# Mutational analysis of a nanobody against an NlpC/P60 protein

The starting design is a 117-residue nanobody (VHH), modelled against the N-terminal helix and nearby loops of an NlpC/P60 domain-containing protein from the Parcubacteria group. All structures, and all gains, losses and neutral effects, are computed rather than measured.

Target: MKVTKQIKTEIKIFKLIKTAKGLIGTPYKYGAKTEEAPRFFDCSLFTQYVFKQVGVKLPRTAIEQAMNGEKIALNKIKEGDIIFLKGKIGRYNKYFPDGIGHAGIYIGGNKIIHAEGRRISDDRKDIYNPKLIMETGRVVIEDLNKFIKKRKPLIVIKRYVD

Starting design: QLQLVESGGGLVQAGGSLRLSCTASGSMGNAGWFRQGPGKEREFVAYIMKNGGFTYYADSVKGRFTISRDNAKNTLYLQMNSLKSEDTAVYYCAALDLFNVTQGDVWGKGTRVTVSS

Predicted structure:
């Protein structure tokens, strides 16, 4: 029935957001391994873990995640959509030549939840040093406009929950 | 095939309470209540996860209705408090296949609830 399809999607989105919010404060660890969730996250391990709880299997990296799902225009964004951004340093492929370096989940109300890497040093030599990131980074809620401005350009928005 | 049978419907005055039951012939999995009022389409009421750890309610019933389950008895419940005339409907219990791991949703035949003023 049409009503059950619609409500199943709503239930999954509500559970997805509740799961994500329950992880606020979890430490960020650059390149965290899958078995380290939910103790540690990087941006794409966080999205992978949260979506798994509603039956959506995402690949490990942000750029691989961005190759899947339905493309969404920014003015059509809804709760549960993932925003992919270039950030400072990202991975590249032929589908995303500008690169993808960060991801976050839209939770409504102009808010994004994501595992944010915070750096003790902004020196390019130190960018990949996990000790300089892990001590300060965590899962946080951030204003959508600030989230995009810090990590621009926005590359793509994807929807995975039908 | 899994079968679901609702009971506990009846006539009740506004402000009153009723408790609906849904007995299943086997494990229901994720489950919920729906209702269909006179001249209306069937609408969602409440959902509960298989392990009972997660519930979700339609806005129109939040704070008044409580879904619960007893998995040992294969039974789903809906406690309906502070009933209003707009709660008048046939109430249906459903086993919901959220992850497409079964052969689809299973429905009961319904139980009628009439709320008089």

Numbering is sequential along each chain and follows no antibody scheme. Target residues are marked as such; all others belong to the binder.

Phe44, Tyr47, Phe54 and Tyr56 cover a hydrophobic strip formed by target Ile7, Ile11 and Phe14. Leu96 to Phe99 run past target Lys8 and Lys12, while Arg42 and Trp107 meet target Met1. Each variant derives from the working design, the best design up to that point.

## 1. p.Tyr47Val/p.Tyr56Phe/p.Asp97Gln

Both tyrosines touch target Ile11, Tyr56 also meets target Phe14, and Asp97 makes a backbone hydrogen bond to target Lys8. The takeaway is that predicted binding deteriorates, so the starting design stays. The backbone bond survives, but Val47 only grazes target Ile11 and Phe56 shifts to target Ile7, suggesting poorer coverage of the strip.

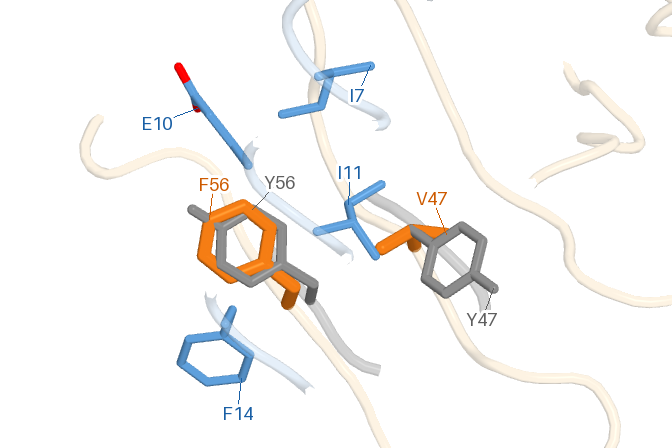
p.Tyr56Phe/p.Tyr47Val, with old side chains gray, new ones orange, and target Ile7, Glu10, Ile11 and Phe14 blue. Throughout, dashed lines are the polar contacts of just the one model drawn; the text counts only contacts that most of the models share.

## 2. p.Phe54Tyr/p.Thr55Ile/p.Leu96Thr/p.Phe99Leu

Phe54 rests on target Phe14, Lys15 and Lys18, and Thr55 brushes target Phe14. Leu96 meets target Lys8, and Phe99 target Lys12, Val54 and Gly55. Under these mutations, predicted affinity moves sharply downward. No reliable binding arrangement emerges, so contacts cannot identify the cause.

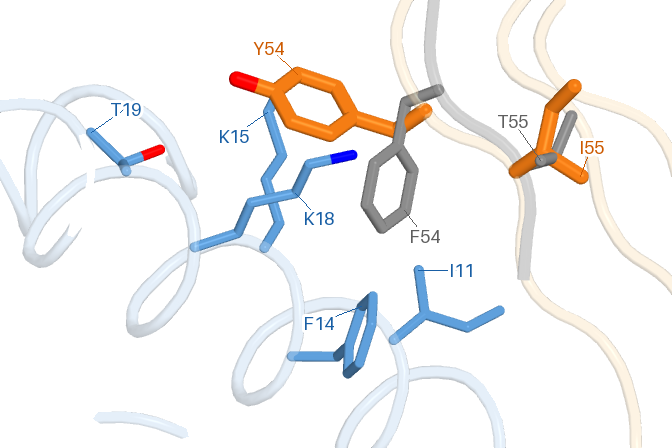
p.Phe54Tyr/p.Thr55Ile overlaid on the earlier pose, beside target Phe14, Lys15 and Lys18.

## 3. p.Tyr56Phe/p.Leu96Tyr/p.Asp105Thr

Tyr56 lies on the strip, while Leu96 touches target Lys8 and Asp105 forms a salt bridge with it. The predicted interface is far worse than the working design's. The binder cannot be placed with confidence; removing the lysine's charge partner is one possible contributor.

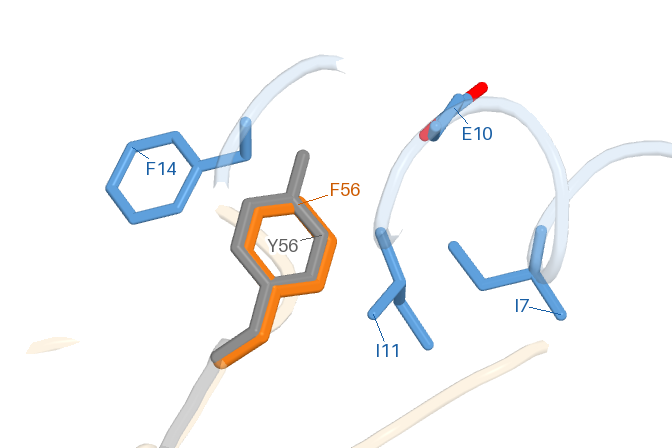
p.Tyr56Phe overlaid on the earlier pose, beside target Ile7, Glu10, Ile11 and Phe14.

## 4. p.Asn51Gly

Asn51 has no persistent contact with the target. This variant is about equal to the working design in predicted binding and is not adopted. Glycine makes no lasting contact either, which probably explains the indifference.

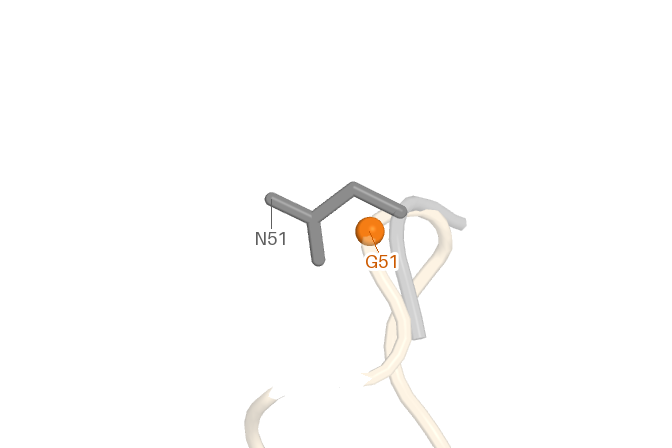
p.Asn51Gly, with no target residue near enough to draw.

## 5. p.Phe99Tyr

Phe99 sits against target Lys12, Val54 and Gly55. On this prediction, the mutation would make binding stronger, and it enters the working design. Tyrosine keeps the same neighbours, so the contacts leave the gain unexplained, although a hydroxyl may suit the lysine-rich surroundings.

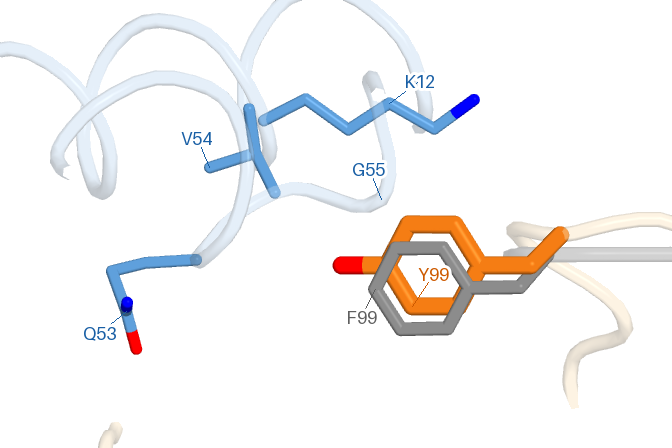
p.Phe99Tyr with target Lys12, Gln53, Val54 and Gly55.

## 6. p.Met49Glu/p.Leu98Ile/p.Gly104Asp

Met49 now only brushes target Lys15, Leu98 lies against target Lys8 and Lys12, and Gly104 has no stable partner. Here, predicted binding improves, and all three mutations are carried forward.

Glu49 forms a salt bridge with target Lys15, and Asp104 another with target Lys2. Ile98 preserves the leucine's contacts, and Tyr99 gains a hydrogen bond to target Lys15. Matching acids to lysines plausibly helps, though no mutation is tested alone.

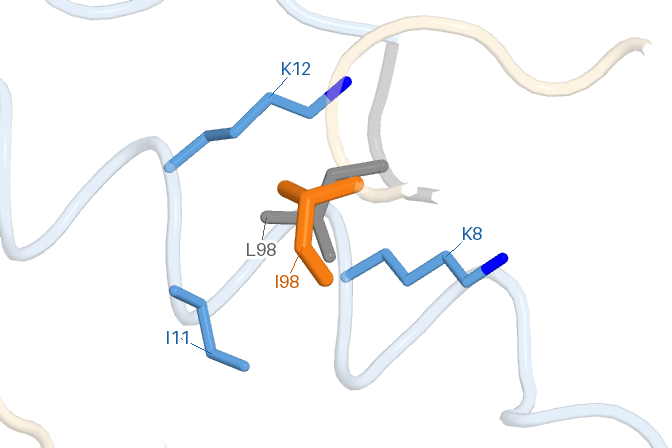
p.Leu98Ile with target Lys8, Ile11 and Lys12.

## 7. p.Met28Leu/p.Leu96Phe/p.Val101Ser/p.Thr102Gly

Leu96 now touches target Val3; the other three residues lack steady contacts. Under these mutations, computed affinity moves upward, and all four join the working design.

Phe96 spans target Val3 and Ile11, and Phe54 also reaches that isoleucine. The larger ring may fill the hydrophobic interface better, but the other mutations, still without steady contacts, could act through loop shape.

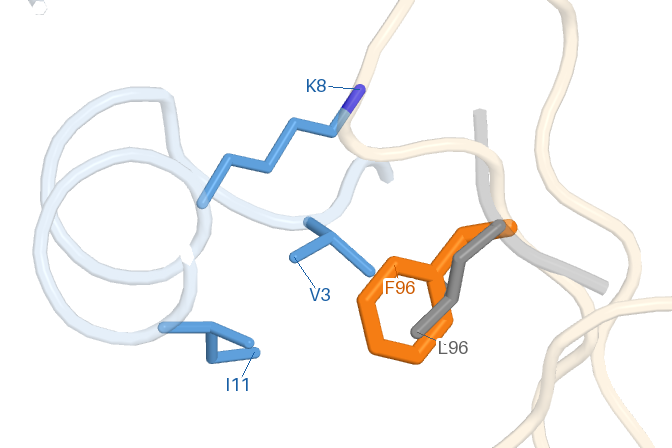
p.Leu96Phe with target Val3, Lys8 and Ile11.

## 8. p.Phe54His

Phe54 contacts target Ile11, Phe14, Lys15 and Lys18. The modelled interface is far worse than the working design's. Histidine keeps the last three partners but misses target Ile11, and Tyr56 loses a hydrogen bond to target Glu10. A smaller, more polar ring seems poorly suited to this hydrophobic patch.

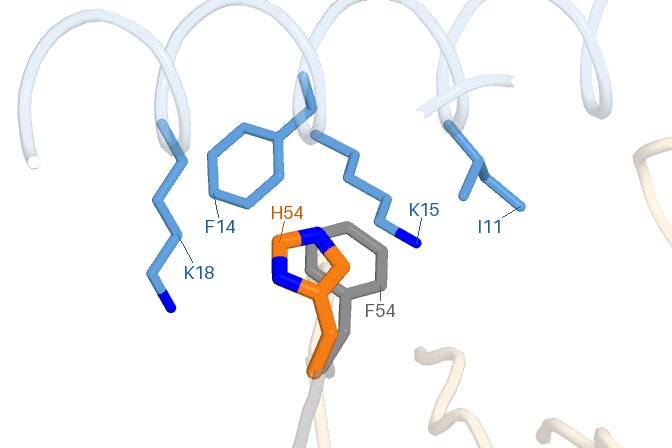
p.Phe54His with target Ile11, Phe14, Lys15 and Lys18.

## 9. p.Tyr47Phe/p.Phe54Val/p.Tyr99Arg

Tyr47 and Phe54 share target Ile11, while Tyr99 touches target Lys12 and Val54 and bonds to target Lys15. This variant is a weaker predicted binder than the working design. The new valine falls short of target Ile11 and Lys18, and Arg99 loses both lysine contacts. Reduced packing and charge repulsion may each contribute.

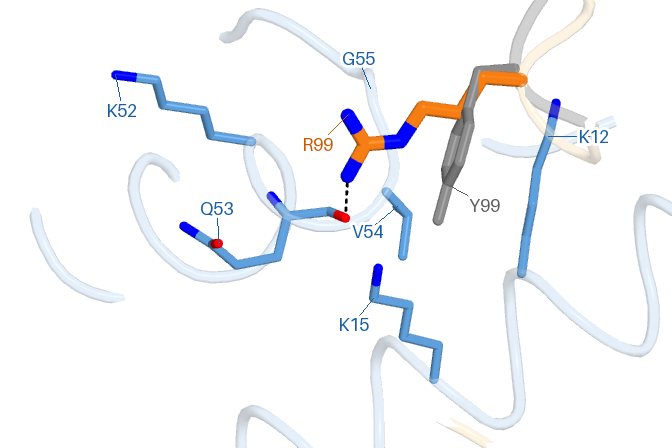
p.Tyr99Arg with target Lys12, Lys15, Val54 and Gly55.

## 10. p.Glu49Tyr/p.Phe54Gln/p.Tyr99Asp/p.Asp105Leu

Glu49 and Asp105 pair with target Lys15 and Lys8, respectively; Phe54 covers the strip, and Tyr99 meets target Lys12 and Val54. On this prediction, binding would become much weaker. No dependable pose is found, perhaps because two salt bridges and two packed rings go at once.

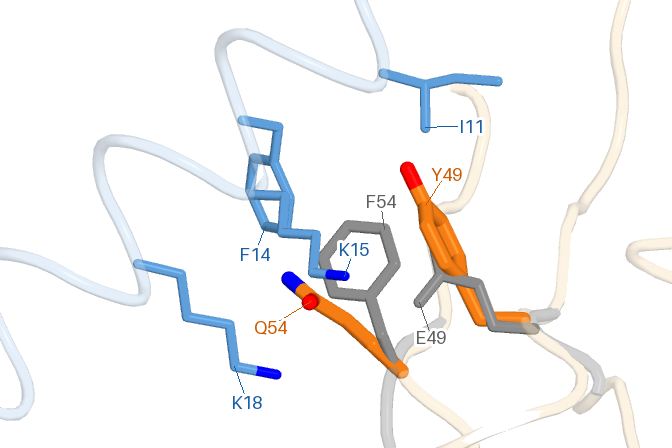
p.Phe54Gln/p.Glu49Tyr overlaid on the earlier pose, beside target Ile11, Phe14, Lys15 and Lys18.

## 11. p.Thr55Val/p.Tyr56Glu/p.Asp97Tyr

Thr55 grazes target Phe14, Tyr56 bonds to target Glu10 while covering target Ile11 and Phe14, and Asp97 has its backbone bond to target Lys8. The upshot is that predicted binding deteriorates greatly.

Glu56 abandons target Glu10 and Ile11 for a salt bridge with target Lys18, to which Val55 adds a backbone bond. Tyr97 retains its backbone bond. The new polar contacts apparently cannot replace the aromatic packing at position 56.

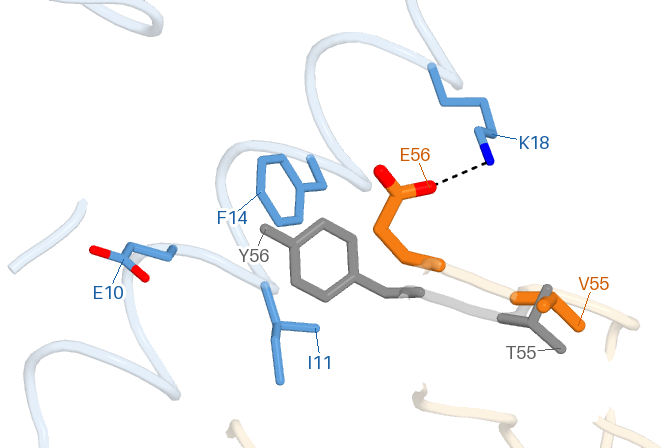
p.Tyr56Glu/p.Thr55Val with target Glu10, Ile11, Phe14 and Lys18.

## 12. p.Glu49Tyr

Glu49 forms a salt bridge with target Lys15. Under this mutation, expected affinity falls steeply. Tyrosine rests against the lysine but cannot balance its charge, and the hydrogen bonds from Tyr99 to target Lys15 and Tyr56 to target Glu10 disappear. This isolated change suggests that the acid supports a wider polar network.

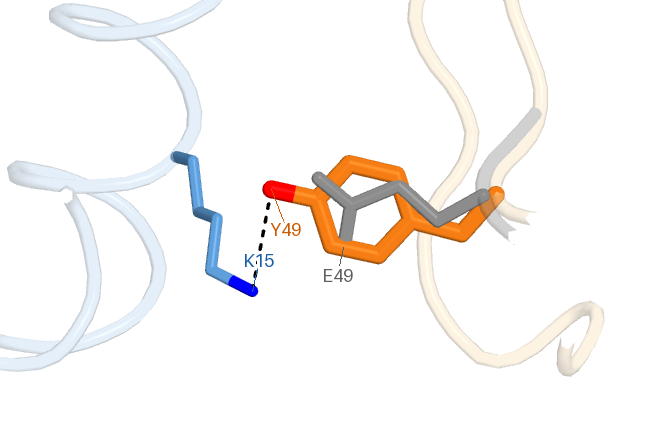
p.Glu49Tyr with target Lys15.

## 13. p.Tyr56Leu/p.Phe96Asn/p.Ile98Val/p.Asp105Gly

Tyr56, Phe96 and Ile98 all touch target Ile11, while Asp105 engages target Val3 and Lys8. The computed interface is far poorer than the working design's. The binder's placement becomes uncertain, plausibly because three side chains around the isoleucine shrink and a salt bridge is removed.

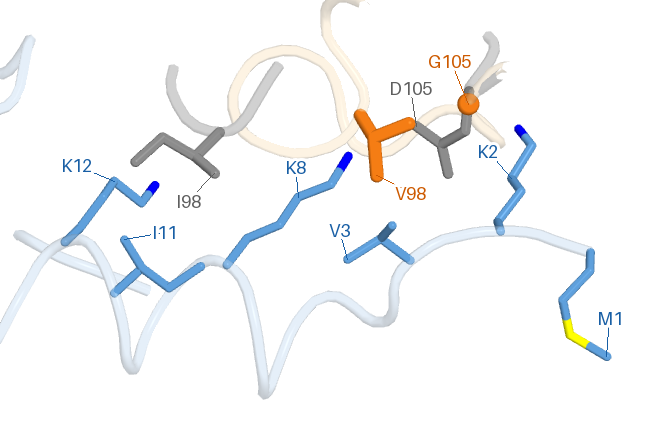
p.Ile98Val/p.Asp105Gly overlaid on the earlier pose, beside target Val3, Lys8, Ile11 and Lys12.

## 14. p.Phe54Glu/p.Thr55Trp/p.Tyr99Gln

Phe54 lies on the strip, Thr55 at its edge, and Tyr99 against target Lys12 and Val54. This variant is predicted to be a much weaker binder than the working design. Glu54 and the Trp55 backbone engage target Lys18, but Tyr56 leaves target Glu10 and Ile11, and Gln99 makes only glancing contacts. Again, a salt bridge seems a poor exchange for ring packing.

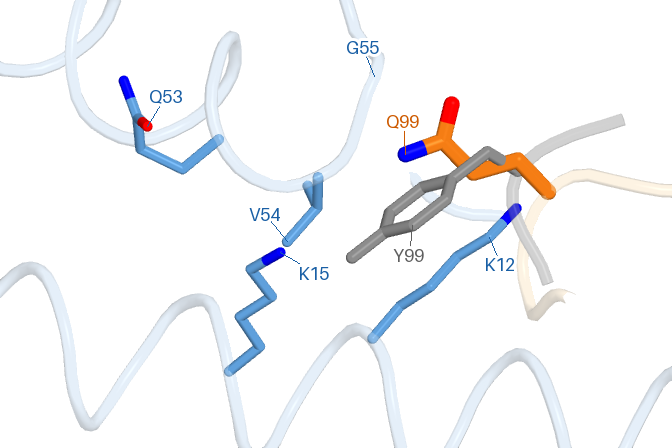
p.Tyr99Gln with target Lys12, Lys15, Val54 and Gly55.

## 15. p.Tyr47Ala/p.Phe96Gln/p.Ile98Met

All three original residues contact target Ile11, and Ile98 also makes a backbone bond to target Lys12. On this prediction, the mutations would weaken binding greatly. The binder adopts a different pose: Ala47 still meets target Ile11, Gln96 skims target Lys8, and Met98 has no stable partner. Together, the original residues probably help set the orientation.

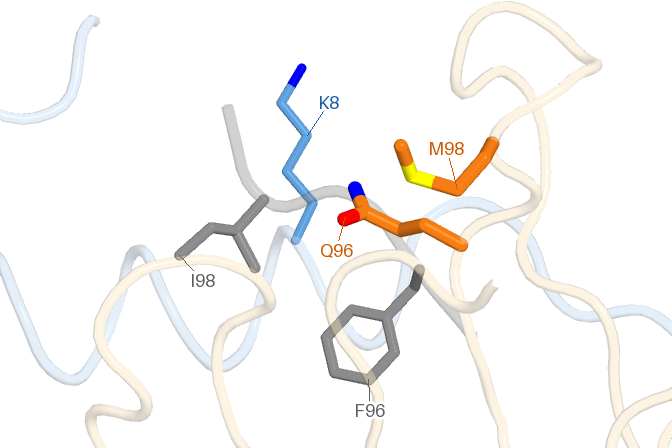
p.Ile98Met/p.Phe96Gln near target Lys8, with the old binder overlaid on the new pose.

## 16. p.Tyr56Glu/p.Asp97Leu/p.Tyr99Phe

Tyr56, the Asp97 backbone and Tyr99 hydrogen-bond to target Glu10, Lys8 and Lys15, respectively. The result is that predicted binding deteriorates severely. Without a trustworthy pose the cause is uncertain, though both variants that put glutamate at position 56, near target Glu10, fare badly.

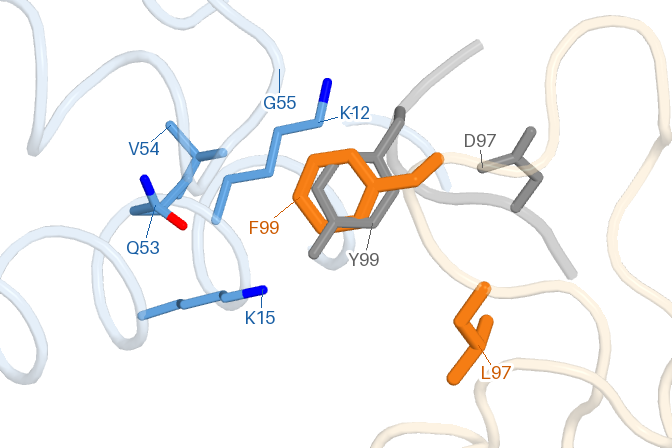
p.Tyr99Phe/p.Asp97Leu with target Lys12, Lys15, Val54 and Gly55.

## 17. p.Tyr47His

Tyr47 leans on target Ile11. Under this mutation, modelled affinity moves downward. Histidine keeps that contact, but Tyr56 loses its bond to target Glu10 and Asp105 its salt bridge with target Lys8. The larger ring may therefore help seat the rest of the interface.

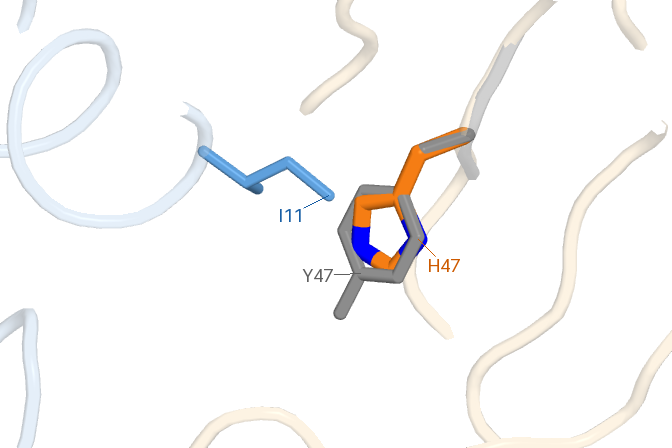
p.Tyr47His with target Ile11.

## 18. p.Thr55Val/p.Tyr56Ile/p.Tyr99Phe/p.Asp105Ser

Thr55 brushes target Phe14, while Tyr56, Tyr99 and Asp105 make polar contacts with target Glu10, Lys15 and Lys8, respectively. The predicted interface is much worse than the working design's. All three polar contacts vanish, although Ile56 still covers the strip and Ser105 still bonds to the backbone of target Val3. The remaining packing and new backbone bonds appear insufficient to compensate.

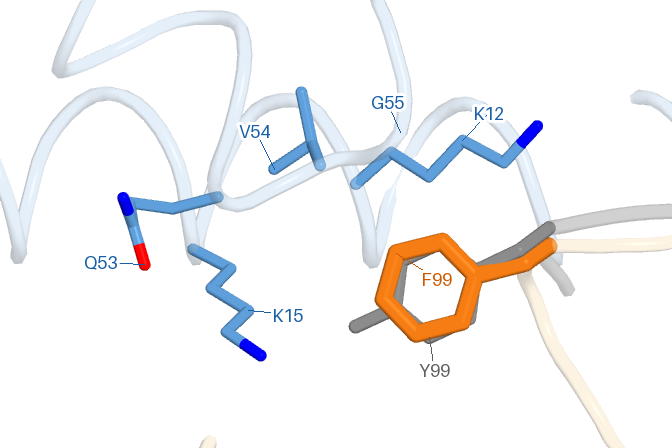
p.Tyr99Phe with target Lys12, Lys15, Val54 and Gly55.

## The final design and what the target favors

The best design is variant 7, predicted to bind far better than the start and modelled with a confident interface. It carries p.Met28Leu/p.Met49Glu/p.Leu96Phe/p.Leu98Ile/p.Phe99Tyr/p.Val101Ser/p.Thr102Gly/p.Gly104Asp.

Final design: QLQLVESGGGLVQAGGSLRLSCTASGSLGNAGWFRQGPGKEREFVAYIEKNGGFTYYADSVKGRFTISRDNAKNTLYLQMNSLKSEDTAVYYCAAFDIYNSGQDDVWGKGTRVTVSS

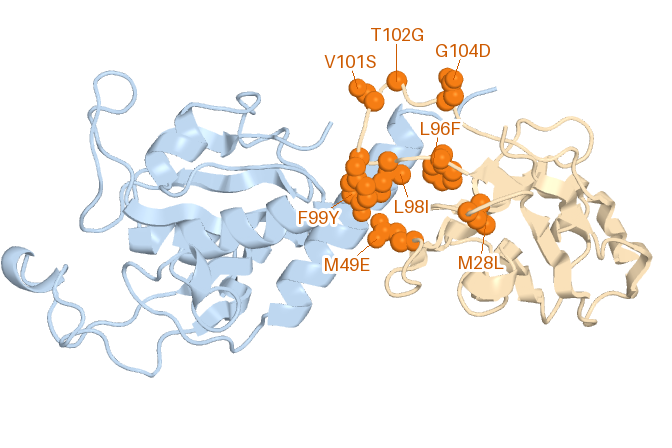
The final complex, with the target pale blue, the binder pale orange, and side chains that differ from the start as orange spheres.

The predictions favor a hydrophobic centre in which Phe44, Tyr47, Phe54, Tyr56, Phe96 and Ile98 enclose target Ile11. Around it, they favor acids facing lysines: Glu49 for target Lys15 and Asp105 for target Lys8. The Asp104 salt bridge does not persist in the final model. Tyrosine suits positions 56 and 99, where it both packs and forms hydrogen bonds. Single mutations support the choices at 47, 49, 54 and 99; the others rest on combined changes or modelled contacts.

The predictions disfavor smaller or more polar side chains around target Ile11, removal of the acids at 49 and 105, and trading a ring at 54 or 56 for a salt bridge with target Lys18.